The SLAP domain-containing protein from Bacillales offers a binder a mixed surface. Strands supply greasy side chains, including two tryptophans, while a neighboring helix and its loops add a lysine, an aspartate, threonines and a histidine. A binder has to cover the greasy part and still give the charged and polar groups suitable partners. Everything described here, structures and outcomes alike, is computed by a structure prediction model rather than measured, and real binding may differ.

Target sequence: MQHLQFETAWDKTLSAKDRHFIQEIFLETRISASKENILFTPLWQAVNHQGALLVTVLIHNFSTRALSFNDQTLLYLENGETVAEYSFTLPQLNITGKTSMPWTFIFPATRLNQQPLFENGELVIPE

The starting design is a helical minibinder of 73 residues.

Starting binder sequence: MREELLKEFDEYIVDNPSVAHLRRARDDEKENEALLKAFYKFLEEVKKNGLDPNDSTDLFVDLYEEEMKEVEQ

Predicted complex (target, then binder):
Amino acid sequence: MQHLQFETAWDKTLSAKDRHFIQEIFLETRISASKENILFTPLWQAVNHQGALLVTVLIHNFSTRALSFNDQTLLYLENGETVAEYSFTLPQLNITGKTSMPWTFIFPATRLNQQPLFENGELVIPE
Amino acid sequence: MREELLKEFDEYIVDNPSVAHLRRARDDEKENEALLKAFYKFLEEVKKNGLDPNDSTDLFVDLYEEEMKEVEQ
Repeated sequence: MQHLQFETAWDKTLSAKDRHFIQEIFLETRISASKENILFTPLWQAVNHQGALLVTVLIHNFSTRALSFNDQTLLYLENGETVAEYSFTLPQLNITGKTSMPWTFIFPATRLNQQPLFENGELVIPE
Repeated sequence: MREELLKEFDEYIVDNPSVAHLRRARDDEKENEALLKAFYKFLEEVKKNGLDPNDSTDLFVDLYEEEMKEVEQ
């Protein structure tokens, strides 16, 4: 059975509105429609004053093994085109088996290939 | 002043990504004010006590939680 977990800082800082939204998205997406072990469900995006792209997703670990990010490349796509690519090392983030957890990935402005439109965005692990 | 403080927060989250979700486009003036007030107090405490801000994220989180109590009443 898939579980929803919040990292400690998230758990203390989420508003009731955002917590409820994430809980609803979890209930809608907690069952994998494919055989993929890892899926990123979009929640929201932002760009900061430096032009960095902040991609917030619900990370689904559908496997039985813990998921961590050690020099792990992620792509942010819009309409099948790569908008950003960056490699993440996040020692504070460890997602146990059968667990979903929200997280924000920051892509530096220098790693953007084009301006995001915030249309049909998705986060993926490249093959 | 507000703009400068927000720019400093944007640099802080690069090294402290567990609080990056607080930086989103939203139209709630009270929530935005709570974020900036908490971060200002955090920077003052870090300076006063000679702390490393990158090792003190729990302090920022506690200050943010306090500021948000007034917003969510």

Three of its helices meet the target. Helix 1 lies near the target's Asn48 and His49, helix 2 runs across the middle between Trp10, Asp18, Trp44 and Trp103, and helix 4 sits over Ala9, Lys12 and Thr13.

The first variant carries three mutations: Ala20 to Glu and Arg24 to Glu in helix 2, and Tyr64 to Phe in helix 4. In the starting design, Ala20 rests on the target's Thr104 and Ile106, Arg24 forms a salt bridge with Asp18 and lies on Trp44, and Tyr64 sits against Thr13. The variant comes out far behind in the prediction, so the starting design remains the best design so far. The model finds no trustworthy placement for it, so its new contacts can't be described. Swapping a positive for a negative charge near Asp18 probably hurts, though the three mutations can't be separated.

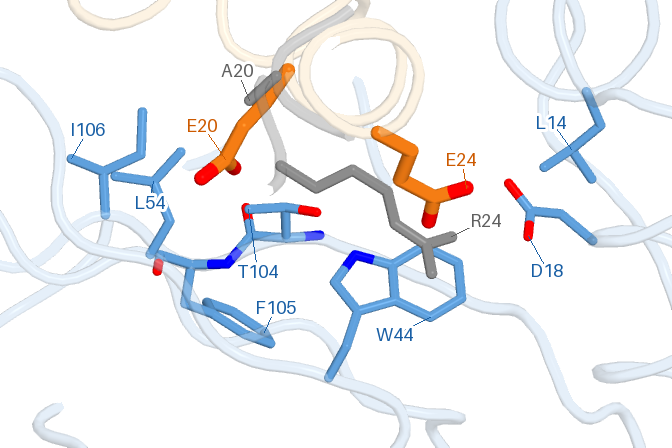
Ala20 to Glu and Arg24 to Glu, laid onto the earlier design's pose, with the old side chains gray, the new ones orange and target residues including Asp18, Trp44, Thr104 and Ile106 blue. Each close-up shows one of several predicted models, with close polar atoms joined by dashes; the text follows the consensus of the predictions, so the two can differ.

The next variant changes Asp10 to Tyr and Glu11 to Tyr in helix 1, and Asp62 to Ile in helix 4. Asp10 touches the target's Asn48 and hydrogen-bonds to both the backbone and the side chain of His49; Glu11 grazes Gln50, and Asp62 grazes Lys12. This variant is predicted to bind worse, and the best design so far stands. Both tyrosines now lie against His49, Tyr11 also reaches Gln50, and Ile62 has no lasting contact. A likely factor is that aromatic stacking area doesn't replace the hydrogen bonds Asp10 had made.

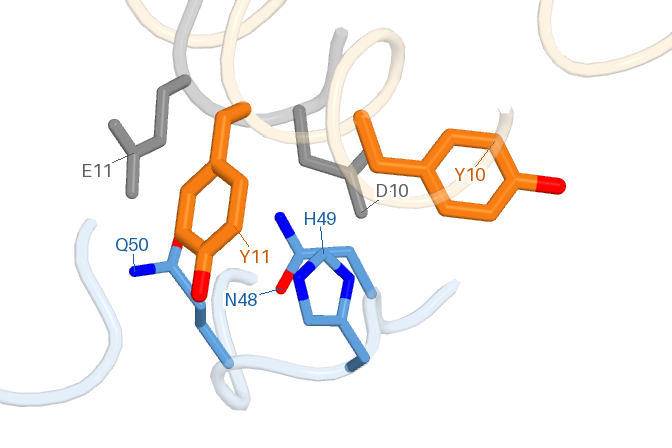
Asp10 to Tyr and Glu11 to Tyr, beside the target's Asn48, His49 and Gln50.

Lys7 to Tyr comes alone. Lys7, in helix 1, lies against the target's His49. The variant is predicted to bind about as well as the best design so far, which is kept. Tyr7 leaves His49 and only skims Gln50, while the binder's Asp10 picks up a contact with Gln50. The original lysine contact seems to contribute little.

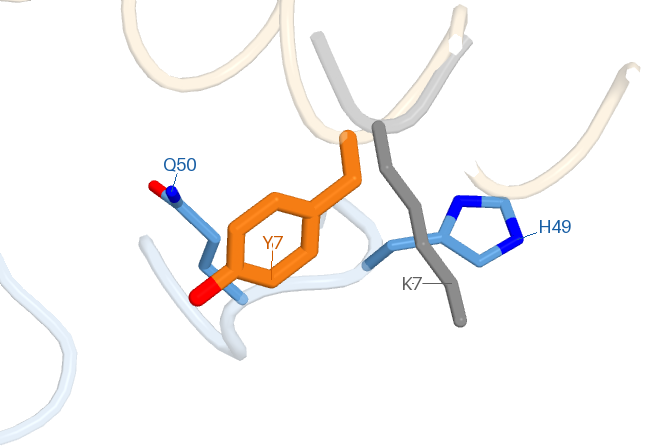
Lys7 to Tyr, beside the target's His49 and Gln50.

In another single mutation, His21 becomes Phe. His21 sits in helix 2, against the target's Trp10 and hydrogen-bonded to Thr13. By the model, this variant is much less likely to bind, and it is set aside. Phe21 touches Trp10, Thr13 and Leu14, so it gains greasy contact but can't make the hydrogen bond. That loss, or the larger ring, may be the cause.

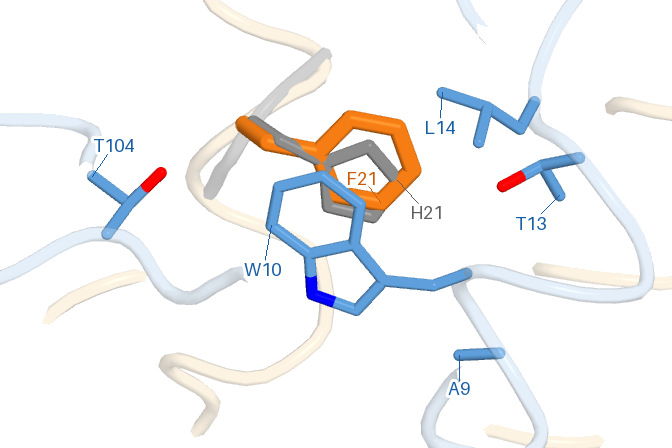
His21 to Phe, among the target's Trp10, Thr13 and Leu14.

The same position changes again, now His21 to Tyr, together with Glu31 to Asp in helix 3 and Asp62 to Asn in helix 4. Glu31 has only a marginal contact with the target's Ser15, and Asp62 a similar one with Lys12. The variant is expected to be a weaker binder, and the best design so far doesn't change. Tyr21 keeps the hydrogen bond to Thr13, adds one to the backbone of Leu14, and touches Trp10 and Leu14. Asp31 loses Ser15, while Asn62 still grazes Lys12. The added hydrogen bonds make this result hard to explain from contacts; the bulk of tyrosine is one possibility.

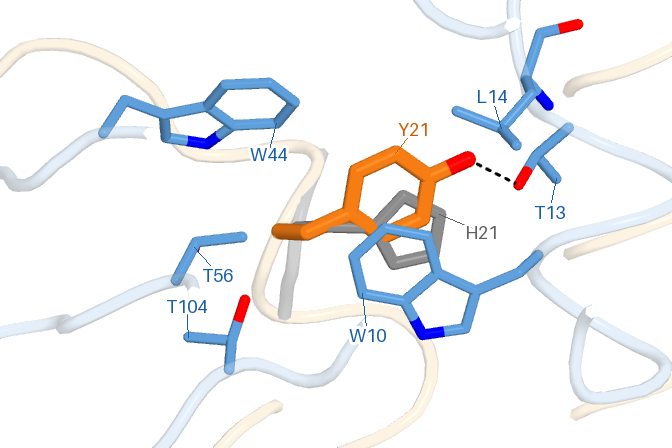
His21 to Tyr, among the target's Trp10, Thr13 and Leu14.

Glu65 to Gln is a single mutation in helix 4, where Glu65 lies along the target's Lys12. The variant comes out ahead in the prediction and becomes the best design so far. Gln65 still lies along Lys12, and its side chain now hydrogen-bonds to that residue's backbone. In helix 1, Glu11 gains a hydrogen bond to His49 and Asp10 gains one from its own backbone to Asn48, while Ile13 and Ala20 lose contact with Ile106. The neutral amide probably suits the Lys12 backbone better than a full negative charge does.

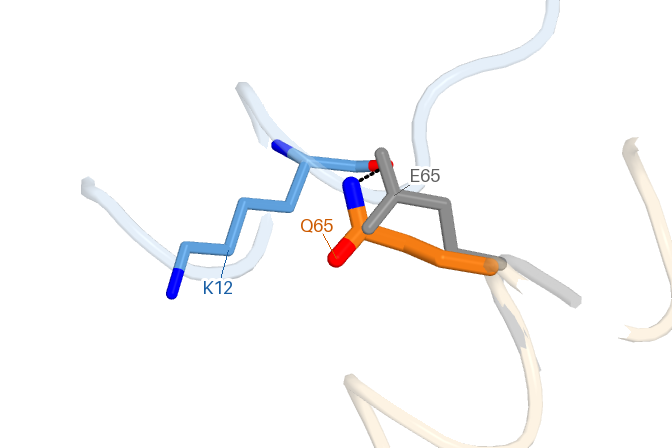
Glu65 to Gln, beside the target's Lys12.

From this design, the following variant takes Lys7 to Glu, Pro17 to Asn and Glu31 to Ile. Lys7 touches the target's His49, Pro17 at the start of helix 2 rests on Trp103, and Glu31 skims Ser15. It is predicted to diminish binding, so the Gln65 design is kept. Glu7 still meets His49 and Ile31 still skims Ser15, but Asn17 has only slight contacts with Leu90, Gln92, Trp103 and Ile106, and Ser18 loses Trp103. A polar asparagine may suit these largely greasy neighbors less well than proline, though the other two mutations could share the blame.

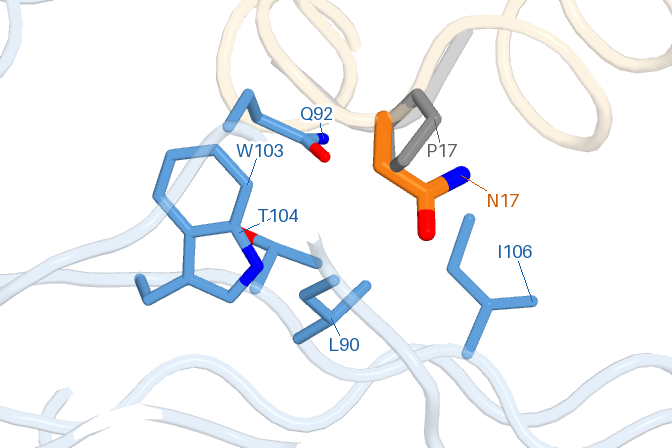
Pro17 to Asn, near the target's Leu90, Gln92, Trp103 and Ile106.

Three conservative mutations arrive together next: Glu11 to Asp, Val19 to Leu and Val61 to Ile. Glu11 hydrogen-bonds to the target's His49 and also touches Gln50; Val19, in helix 2, merely grazes Ala9; Val61, in helix 4, covers Lys12 and Thr13. The variant is expected to be a stronger binder, and all three mutations are carried forward in the new best design so far. Asp11 keeps its hydrogen bond to His49, Leu19 still grazes Ala9, and Ile61 now covers Ala9 as well as Lys12 and Thr13. Arg23 gains Ala46, although Asp10 gives up its hydrogen bonds. The slightly larger Ile61 may fill the surface better, but no variant tests it alone.

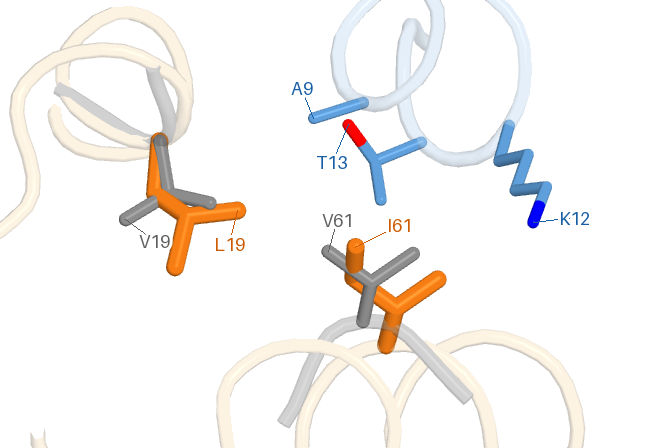
Val61 to Ile and Val19 to Leu, near the target's Ala9, Lys12 and Thr13.

Lys7 to Gln revisits the helix 1 position that touches His49. There is no real change in predicted binding, and the best design so far is retained. Gln7 touches His49 just as lysine does, which suggests that a positive charge isn't needed here.

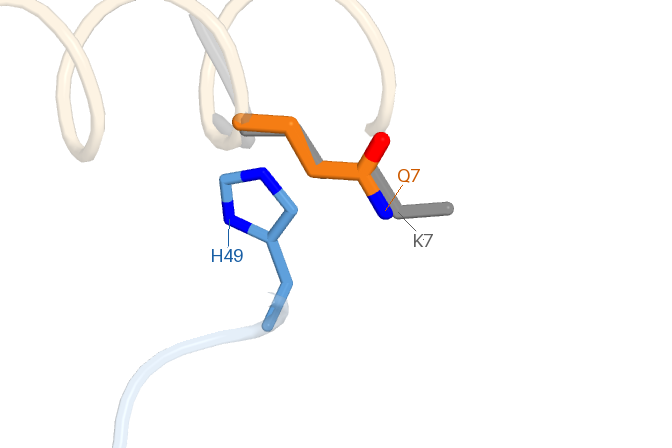
Lys7 to Gln, beside the target's His49.

Leu19 to Arg alters one of the residues just adopted, the leucine that grazes the target's Ala9. The variant is predicted to bind far worse and is dropped. Yet Arg19 forms a salt bridge with Glu7 and sits firmly on Ala9, while His21 adds a hydrogen bond to the Ala9 backbone. Arg23 does lose Ala46, but the contacts as a whole don't explain so large a drop.

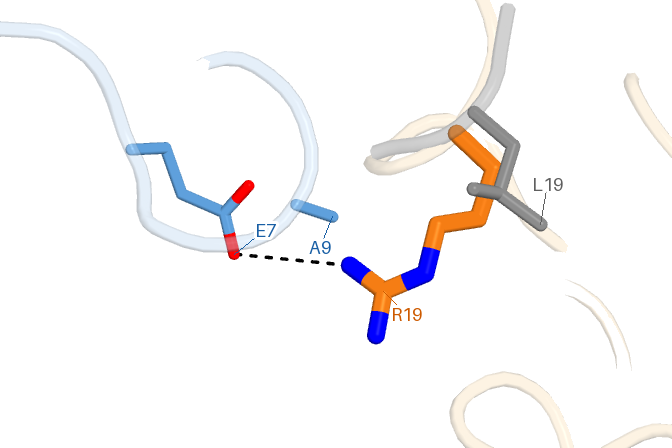
Leu19 to Arg, beside the target's Glu7 and Ala9.

Glu31 to Gln changes the helix 3 residue that skims Ser15. By the model, it is neither more nor less likely to bind, and the best design so far stays in place. Gln31 skims Ser15 in the same way, though Asp10 loses Asn48. So slight a contact probably has little influence.

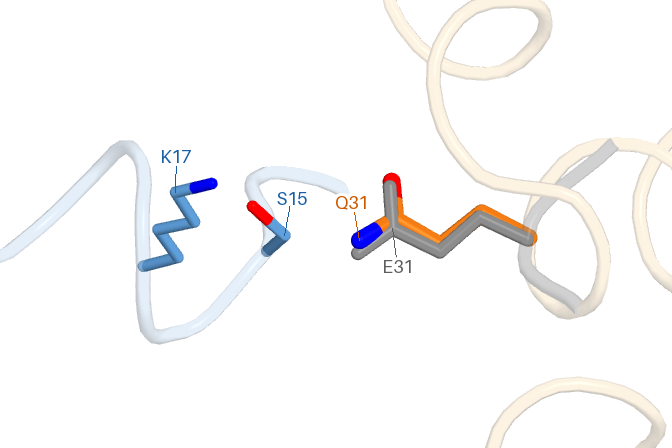
Glu31 to Gln, near the target's Ser15 and Lys17.

Leu22 to Met affects the middle of helix 2, where Leu22 rests on the target's Thr13. The variant comes out behind in the prediction and isn't adopted. Met22 still rests on Thr13, so the local contact gives no reason. Elsewhere, Asp11 loses its hydrogen bond to His49 and Arg23 loses both Ala46 and a hydrogen bond to the Val47 backbone, which may matter more than the gains by Asp10 and Ala20.

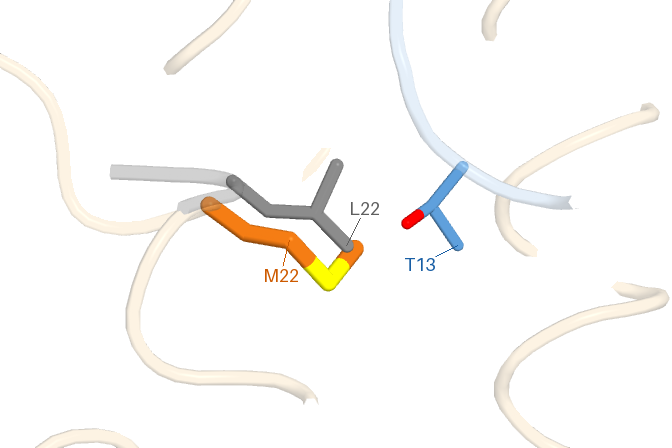
Leu22 to Met, beside the target's Thr13.

Arg24 to Leu removes the helix 2 arginine that pairs with Asp18 and lies on Trp44. It is predicted to bind worse, leaving the best design so far as it was. Leu24 settles on Gln45, Ala46 and Leu54, but nothing now answers the charge of Asp18, and the binder's negative Glu31 comes close to it. Loss of the opposite charge is the likely reason.

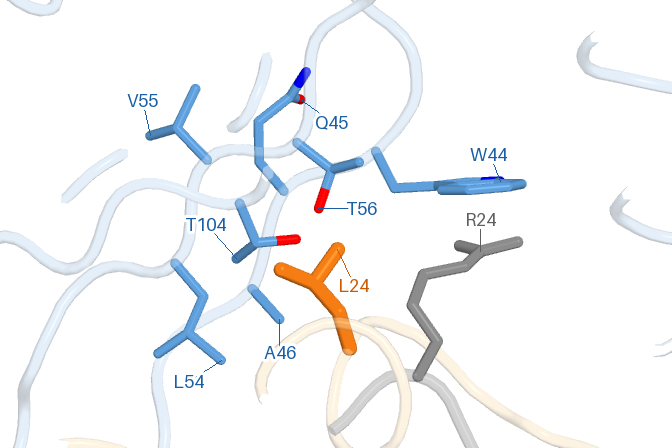
Arg24 to Leu, with the old binder laid onto the new pose, near the target's Trp44, Gln45, Ala46 and Leu54.

Pro17 to Phe, Arg23 to Pro and Asp28 to Ala make up another triple variant. Pro17 now has only light contact with Gln92, Trp103 and Ile106; Arg23 lies on Ala46 and hydrogen-bonds to the Val47 backbone; Asp28, in a loop, doesn't touch the target. The variant is much less likely to bind, by the model, and is not kept. Phe17 moves to Leu90 and Pro23 to Leu54, while Arg24 loses Trp44 and Gln65 loses its packing on Lys12. Proline within a helix tends to disturb it, so Pro23 is a plausible culprit, though not an isolated one.

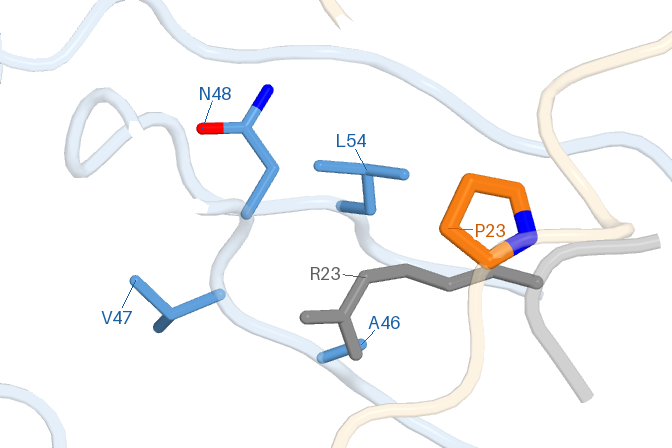
Arg23 to Pro, near the target's Ala46, Val47, Asn48 and Leu54.

Ser18 to Gln, Tyr40 to Asp and Thr57 to Pro also come together. Ser18, in helix 2, touches the target's Trp103; Tyr40 in helix 3 and Thr57 in helix 4 have no target contact. The variant is predicted to bind about equally well, so the best design so far is retained. Gln18 keeps Trp103 and adds Ala9, and Arg23 gains Asn48. The longer polar side chain seems to fit without a clear benefit.

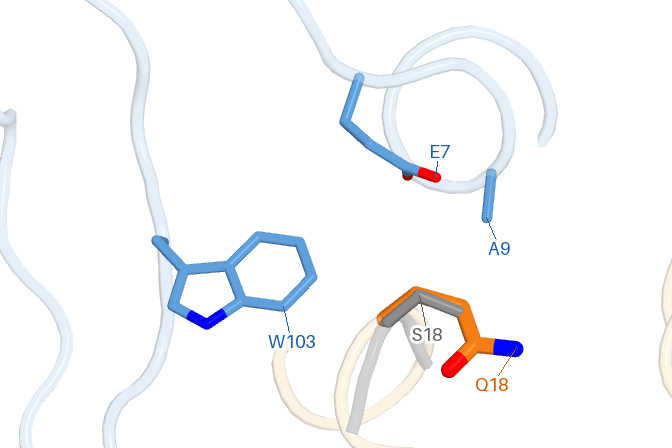
Ser18 to Gln, near the target's Glu7, Ala9 and Trp103.

Asp10 to Pro changes the helix 1 residue that lies against Asn48. This variant is expected to be a far weaker binder and is rejected. Pro10 shifts to His49, Lys7 loses His49 and Ser18 loses Trp103, despite new contacts from Val14 and Ala20. Proline probably disturbs helix 1, and the acidic group is lost as well.

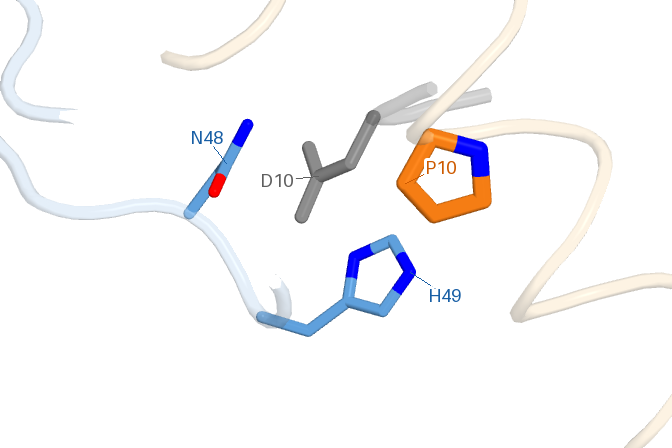
Asp10 to Pro, beside the target's Asn48 and His49.

The best design overall is therefore the one with Asp11, Leu19, Ile61 and Gln65, predicted to bind better than the starting design.

Best binder sequence: MREELLKEFDDYIVDNPSLAHLRRARDDEKENEALLKAFYKFLEEVKKNGLDPNDSTDLFIDLYQEEMKEVEQ

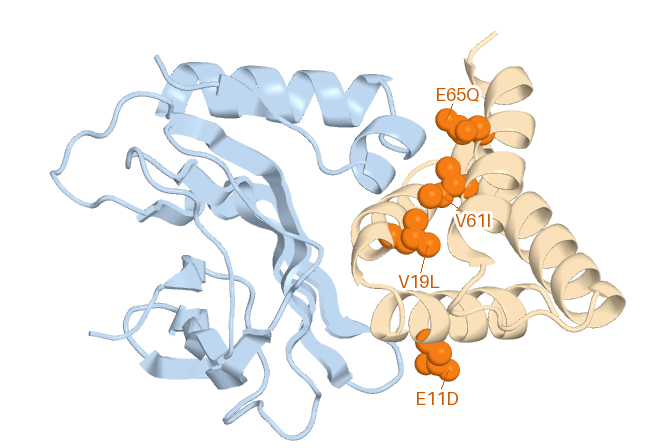
The whole complex, target pale blue and binder pale orange, with the side chains that differ from the start shown as orange spheres.

For this target, the predictions favor a positive side chain at binder position 24, facing Asp18 and Trp44: leucine alone is worse, and glutamate is part of a variant that fails badly. They favor histidine at 21, near Trp10 and Thr13, over phenylalanine, and probably over tyrosine, which was seen only in company. Leucine is preferred to methionine at 22. At 65, a neutral glutamine that reaches the Lys12 backbone is better than glutamate. Asp11, Leu19 and Ile61 help as a set, with their shares unknown, but arginine at 19 is clearly disfavored despite its salt bridge.

In helix 1, aspartate at 10 is worth keeping, and proline there is best avoided. Proline at 23 is also suspect, as are asparagine and phenylalanine at 17, although each of these arrived with other mutations. Positions 7 and 31 are more forgiving: tyrosine or glutamine at 7 and glutamine at 31 change little, and glutamine at 18 appears tolerated. The broader lesson is that new contacts alone don't guarantee a better prediction: this surface favors matched charge, modest greasy side chains and intact helices.